# Nanobody variants against a Cupressales leucine-rich repeat protein

The target was a leucine-rich repeat-containing N-terminal plant-type domain-containing protein from Cupressales.

Target sequence: MAASTPSTWIFVYSLVAGFVIGNLLSTPCHANEEGDALIDVKNMMHDPQNVLQSWDPSLVDPCTWFRITCDNNGRVTRIDLALSGLSGTLSPRIGDLPNLQYLHLFRNSLSGNLPTSLGKLKNLIALTVNGNKFSGNIPTSITQLSHLRFLDLSDNQLSGPVPTGGSLSRFGYDR

Starting nanobody, numbered sequentially along the chain: QVQLQESGGGLVQPGGSLRLSCAASGTFFIILLMGWYRQAPGKERELVASITDRGSTKYAESVEGRFTISRDNVKNTLYLQMNSLKPEDTAMYYCRDIVDDSWGQGTQVTVSS

Every structure and outcome here came from computational prediction, and none from an assay.

## CDR1 and the centre of the site

Benchmarked against the starting template, the Phe29Tyr + Leu32Val variant ranked lower for predicted binding. In the binder's CDR1, Phe29 had packed against target Asp80, Ala82 and Phe106, and Leu32 against target Phe106 and Thr128. The shorter valine may have left a gap, but the variant could not be placed reliably, and either mutation could have been responsible.

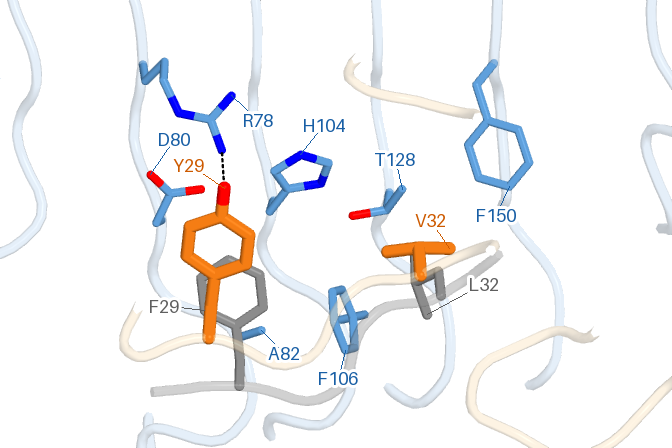
Phe29Tyr + Leu32Val near target Asp80, Phe106 and Thr128, with old side chains gray, new ones orange and target residues blue. Throughout, dashed lines are the polar contacts of just the one model drawn; the text counts only contacts that most of the models share.

The computed verdict on Phe28Ser + Asp100Glu was reduced binding. Phe28 had rested on target Phe66 and Arg67, while Asp100 in CDR3 had formed a salt bridge with target Arg78 and a hydrogen bond to His104. Serine removed a ring and glutamate moved a charge outward, but no dependable pose emerged to show which mattered.

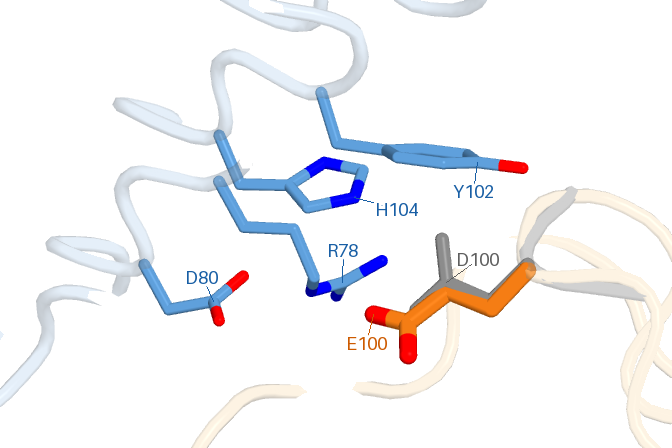
Asp100Glu, laid onto the template's pose, near target Arg78 and His104.

With Thr27Asn + Leu32Tyr + Leu33Ile, the template was outperformed in predicted binding. The binder shifted, and where Thr27 had lacked a steady contact, Asn27 hydrogen-bonded to target Arg67 and the Ile68 backbone. Tyr32 kept leucine's packing partners and added a hydrogen bond to target Asp152, while position 33 stayed out of steady contact. The new polar bonds plausibly contributed, though their shares were not separable. This variant became the template.

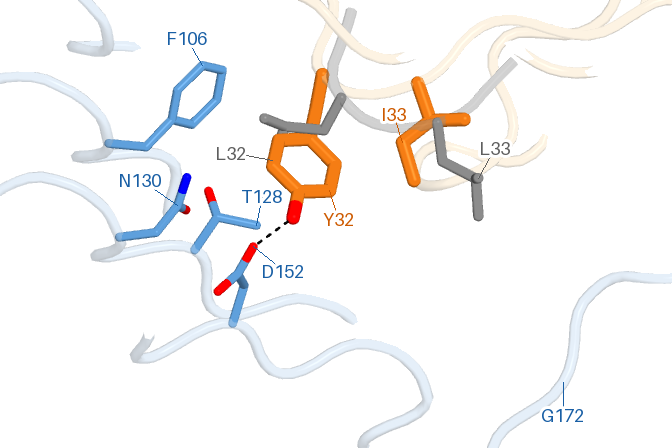
Leu32Tyr + Leu33Ile near target Phe106, Thr128 and Asp152.

## Position 29 and CDR2

All told, the Phe29Tyr + Asp53Glu variant was predicted to bind more strongly, and it was carried forward. In CDR2, Glu53 kept aspartate's salt bridge to target Arg107, and its longer chain also packed against Phe106 and Arg107 and hydrogen-bonded to Asn130. Tyr29 traded broad packing around target Phe66, Arg67 and Ala82 for Asp80 alone, and binder Asn27 lost hold of target Arg67. The extra reach of glutamate seemed the likelier benefit, though it was not isolated.

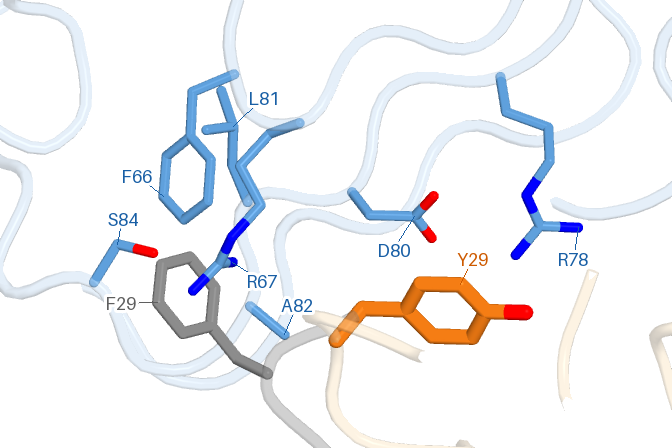
Phe29Tyr near target Phe66, Arg67, Asp80 and Ala82.

Modelled recognition of the target deteriorated sharply with Glu53Trp + Arg54Lys + Val99Asn. Tryptophan removed the charge paired with target Arg107, lysine replaced the arginine paired with target Asp155, and asparagine put a polar group where valine had met target Tyr102 and Phe150. With no credible pose, the cause remained open.

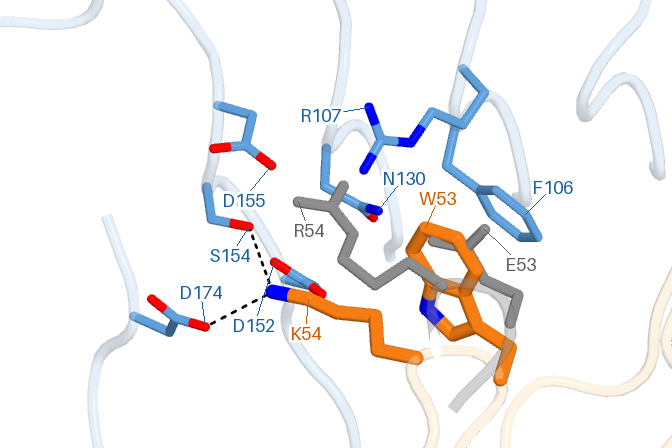
Glu53Trp + Arg54Lys near target Arg107, Asn130 and Asp155.

On its own, Tyr29Ala was a gain for predicted binding, and it entered the template. Tyrosine had packed against target Asp80, whereas alanine only grazed Arg67 and Ala82. Binder Asn27, however, now packed on target Arg67 and hydrogen-bonded to the backbone of Arg67 and Ile68. Removing the ring apparently let the loop settle, showing how a side chain can make contact and still hinder a neighbour.

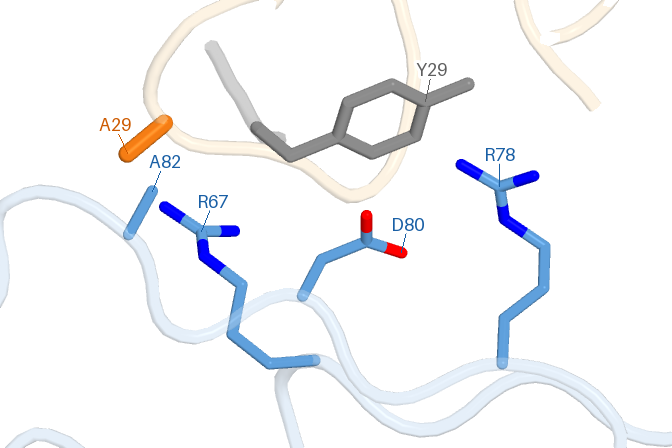
Tyr29Ala near target Arg67, Asp80 and Ala82.

## Aromatic and charged side chains across the loops

Set against the template, the Phe28Trp + Ile30Tyr + Asp100Phe variant ranked far lower for predicted binding. Phe28 had lain against target Asp80, Ile30 against Leu83 and Phe106, and Asp100 had paired with Arg78. Added bulk and the lost charge were both plausible causes, but the complex was too uncertain to tell.

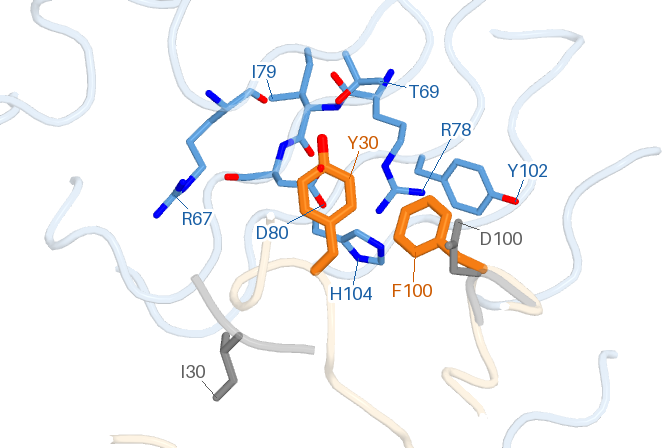
Ile30Tyr + Asp100Phe, laid onto the template's pose, near target Arg67, Arg78 and Asp80.

The modelled verdict on Tyr32Leu + Arg54Ser was roughly unchanged binding, so the template stayed. Leu32 gave up the hydrogen bond to target Asp152 but kept Phe106 and Thr128 and added Phe150. Ser54 lost the salt bridge to target Asp155. Elsewhere, binder Ile33 reached target Phe150 and binder Asp100 packed on target His104, which may have compensated. Neither lost polar bond appeared indispensable.

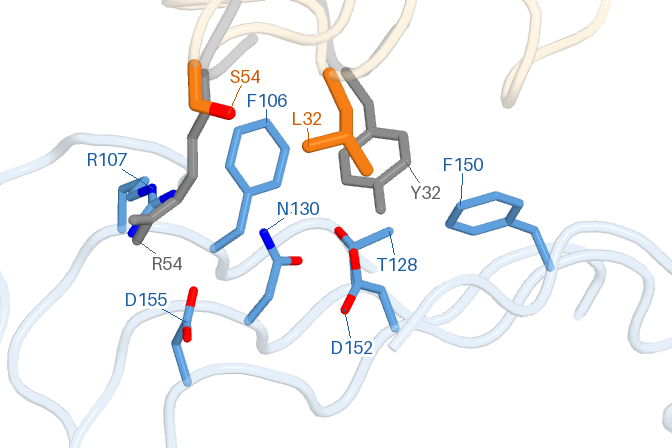
Tyr32Leu + Arg54Ser near target Phe106, Phe150, Asp152 and Asp155.

After Asn27Ser + Phe28Trp + Arg54Tyr, the template remained by far the better predicted binder. Trp28 moved from target Asp80 to Phe66 and Arg67, and Tyr54 exchanged the Asp155 salt bridge for glancing contacts. Ser27 held nothing steadily, losing asparagine's bonds to the target backbone. Since the preceding variant had tolerated losing Arg54, suspicion fell more on CDR1.

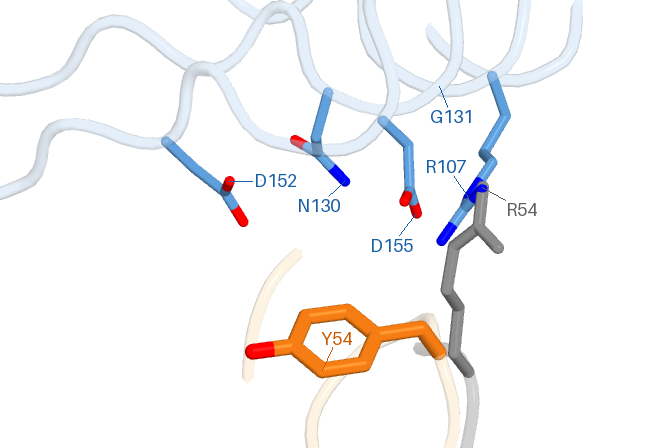
Arg54Tyr near target Arg107, Asn130, Asp152 and Asp155.

## CDR1 along the target's Arg67 loop

Overall, the Asn27Leu variant was predicted to bind far more weakly. Leucine is close to asparagine in size but lacks its amide, so it could not take over the hydrogen bonds to the backbone of target Arg67 and Ile68. It merely brushed Phe66 and Arg67, and the pose moved. This lone mutation suggested that polar bonding at position 27 helped locate the whole binder.

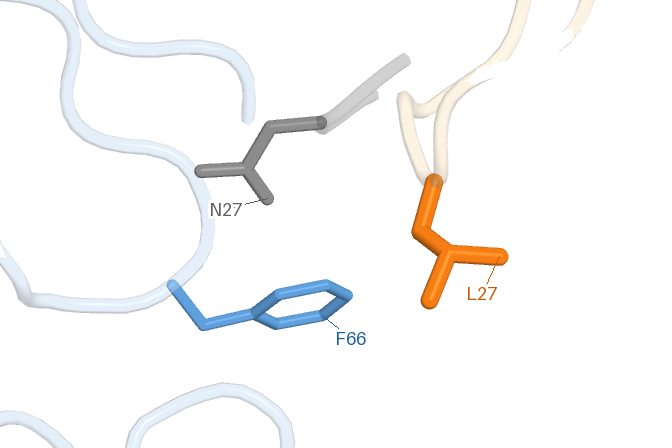
Asn27Leu near target Phe66, with the old binder laid onto the new pose.

With Phe28Asp + Glu53Asn, computed recognition fell steeply. Asp28 left target Asp80 and formed a salt bridge with Arg67, but the binder shifted and its Asn27 lost the backbone bonds. Asn53 kept only target Phe106, giving up Arg107 and Asn130. An attractive new charge pair evidently did not offset these losses.

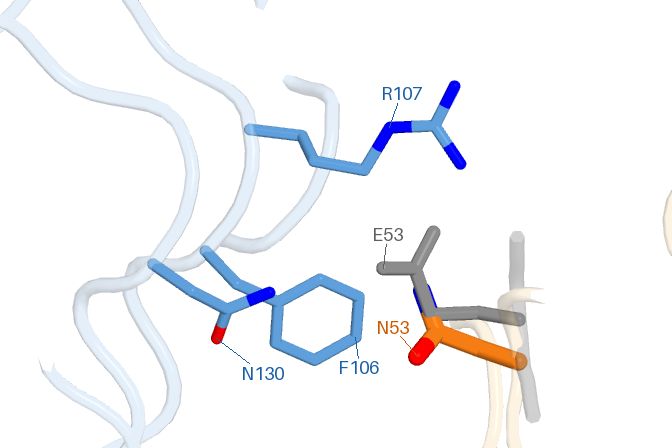
Glu53Asn near target Phe106, Arg107 and Asn130.

Phe28Trp + Tyr32Thr amounted to a large loss for predicted binding. Trp28 left target Asp80 and scarcely met Arg67, and binder Asn27 lost its bond to target Ile68. Thr32 packed only on target Phe150, abandoning Phe106, Thr128 and Asp152. Like valine earlier, this short, branched side chain may have been unable to fill the space that leucine and tyrosine occupied.

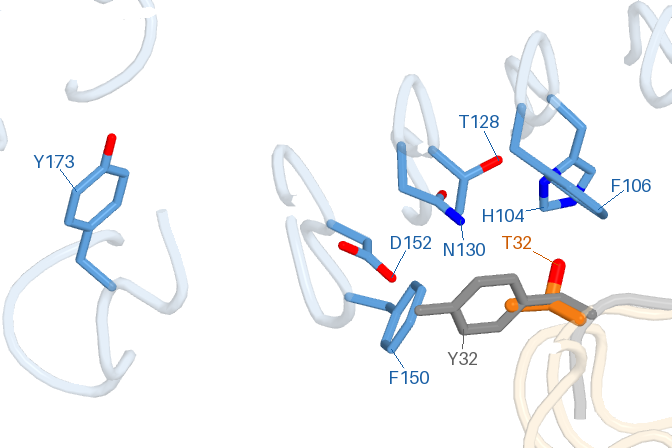
Tyr32Thr near target Phe106, Thr128, Phe150 and Asp152.

Compared with the template, the Asn27Ile + Ile98Glu variant ranked far lower for predicted binding. Ile27 made no lasting contact with the target's Arg67 loop, and the pose shifted. In CDR3, Glu98 hardly touched target Phe150, where isoleucine had packed. A charge suits an aromatic face poorly, although losing Asn27 might alone have explained the result.

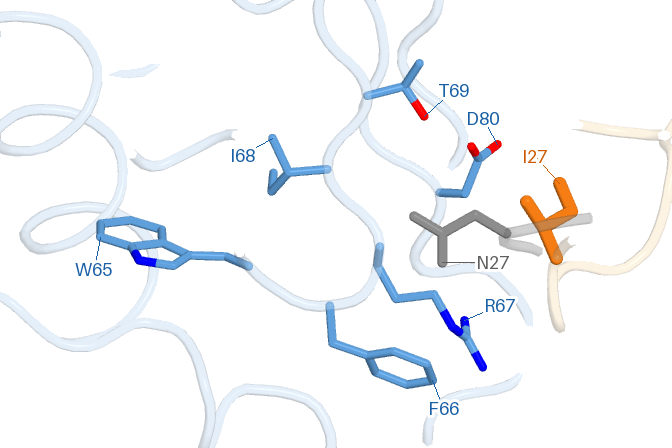
Asn27Ile near target Phe66, Arg67 and Ile68.

## The flanks of the site

The computed verdict on Arg54Tyr + Val99Ala was improved binding, and the variant became the template. Tyr54 gave up the salt bridge to target Asp155 and only skimmed Asn130, Asp152 and Asp174. Ala99 kept target Phe150 but released Tyr102. These losses did not explain the gain. Meanwhile, binder Asp100 packed on target His104 and binder Asn27 added a backbone hydrogen bond to target Arg78, so better seating was a possible reason.

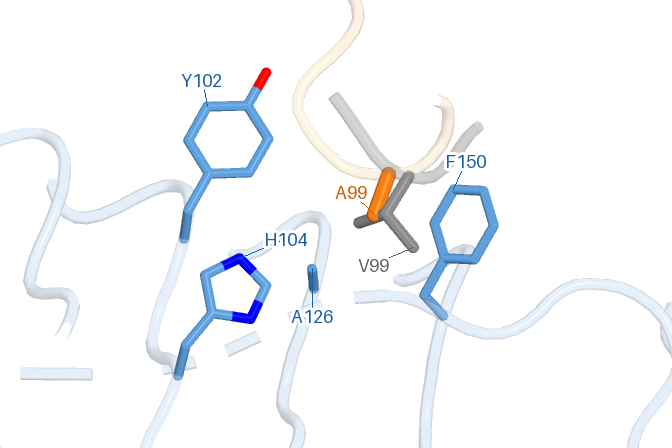
Val99Ala near target Tyr102, His104 and Phe150.

Against Asn27Thr + Tyr54Arg, the template stayed much the stronger binder in the prediction. Both mutations restored starting residues. Arg54 regained target Asp155 but sat near the like charge of target Arg107, and Thr27 kept none of asparagine's contacts. The pose shifted, and binder Glu53 lost its bond to target Asn130. Threonine, though polar, seemingly could not substitute for the amide.

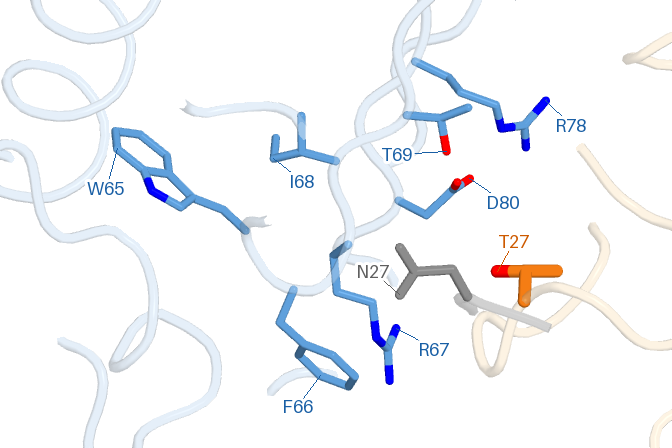
Asn27Thr near target Arg67, Ile68 and Arg78.

Taken as a whole, the Asn27Tyr + Ile30Lys variant was expected to bind far more weakly. It replaced the amide bonded to target Arg67 and Ile68 with a bulky ring, and put a charge where isoleucine had met the hydrophobic target residues Leu83 and Phe106. Either could have been disruptive, and no trustworthy pose was found.

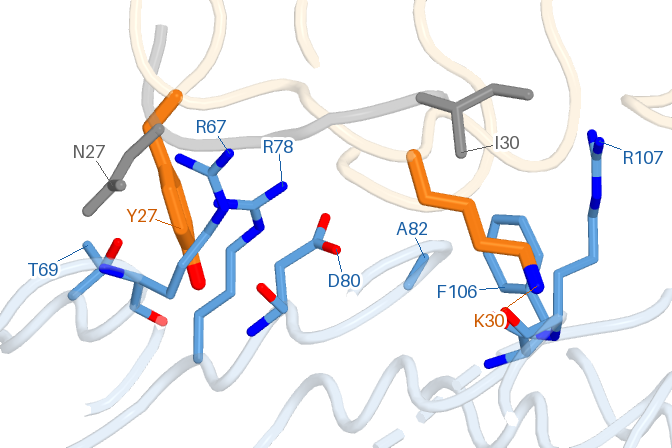
Asn27Tyr + Ile30Lys, laid onto the template's pose, near target Arg67, Ala82 and Phe106.

Under Asn27Tyr + Glu53Tyr, predicted recognition worsened greatly. Tyr27 lay only loosely along target Arg67, Ile68, Thr69 and Asp80, while Tyr53 packed on Leu83 instead of bonding to Arg107 and Asn130. In the displaced pose, binder Tyr32 and Ile33 gained target Phe150, but this packing apparently could not replace the polar contacts.

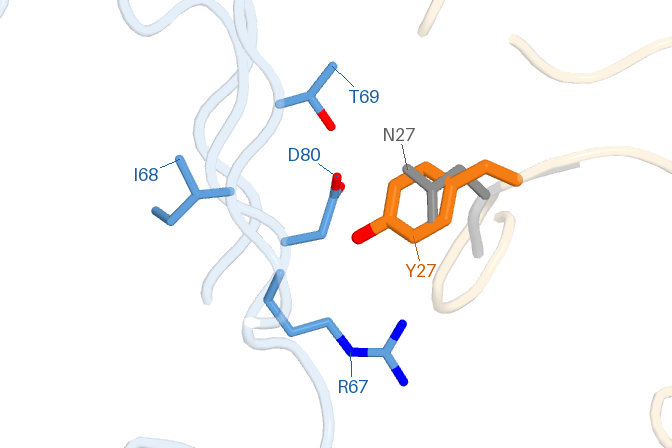
Asn27Tyr near target Arg67, Ile68, Thr69 and Asp80, with the old binder laid onto the new pose.

By the prediction, Phe28His + Asp100Ser was a heavy loss for binding, and it yielded no convincing pose. Phe28 had bonded to target Arg67 through its backbone, which histidine could in principle also do. Serine, however, could not reproduce the salt bridge from Asp100 to target Arg78, making it the more obvious, though unproven, cause.

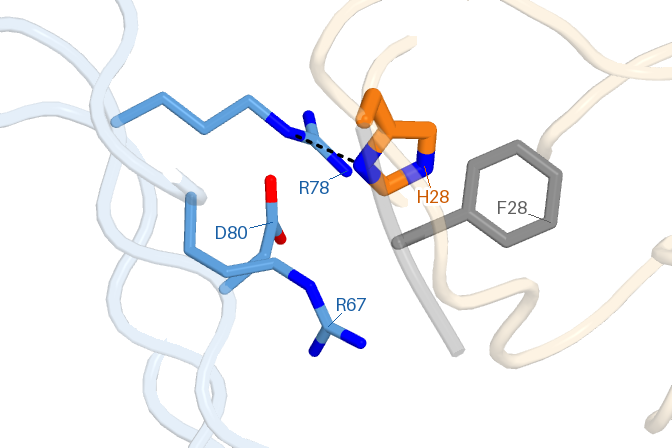
Phe28His near target Arg67, Arg78 and Asp80.

## The interface as a whole

The best design carried Thr27Asn + Phe29Ala + Leu32Tyr + Leu33Ile + Asp53Glu + Arg54Tyr + Val99Ala. Its predicted binding ranked far above that of the start, and its interface was modelled with confidence.

Final sequence: QVQLQESGGGLVQPGGSLRLSCAASGNFAIIYIMGWYRQAPGKERELVASITEYGSTKYAESVEGRFTISRDNVKNTLYLQMNSLKPEDTAMYYCRDIADDSWGQGTQVTVSS

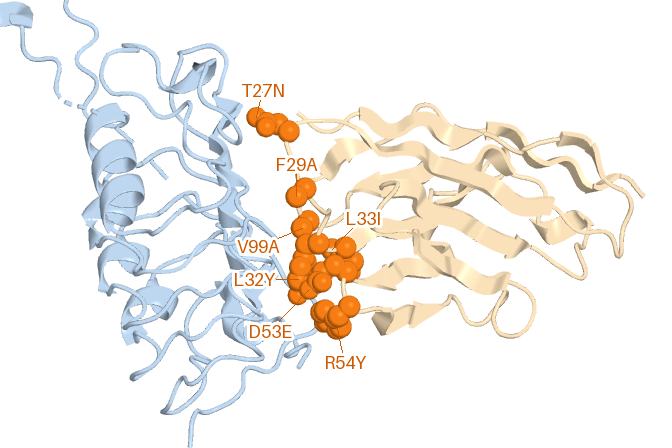
The final complex, with the target pale blue, the binder pale orange and the side chains that differ from the start as orange spheres.

The predictions favored a hydrophobic centre held by polar contacts around it. The clearest preference was for binder Asn27, bonding to target Arg67 and Ile68, with alanine preferred over tyrosine at nearby position 29. In the centre, they favored binder Ile30 against target Leu83 and Phe106, tyrosine or possibly leucine at 32 against Phe106 and Thr128, and nonpolar residues at 98 and 99 against Phe150. They also favored acids facing the target's arginines: Glu53 for Arg107 and Asp100 for Arg78. Position 54 did not need its salt bridge.

The changes to avoid, on these predictions, were replacing Asn27 or Phe28, shortening position 32 to valine or threonine, putting a charge at 30 or 98, and removing the acids at 53 or 100. Except for Asn27, those warnings rested on combined mutations and were correspondingly less certain.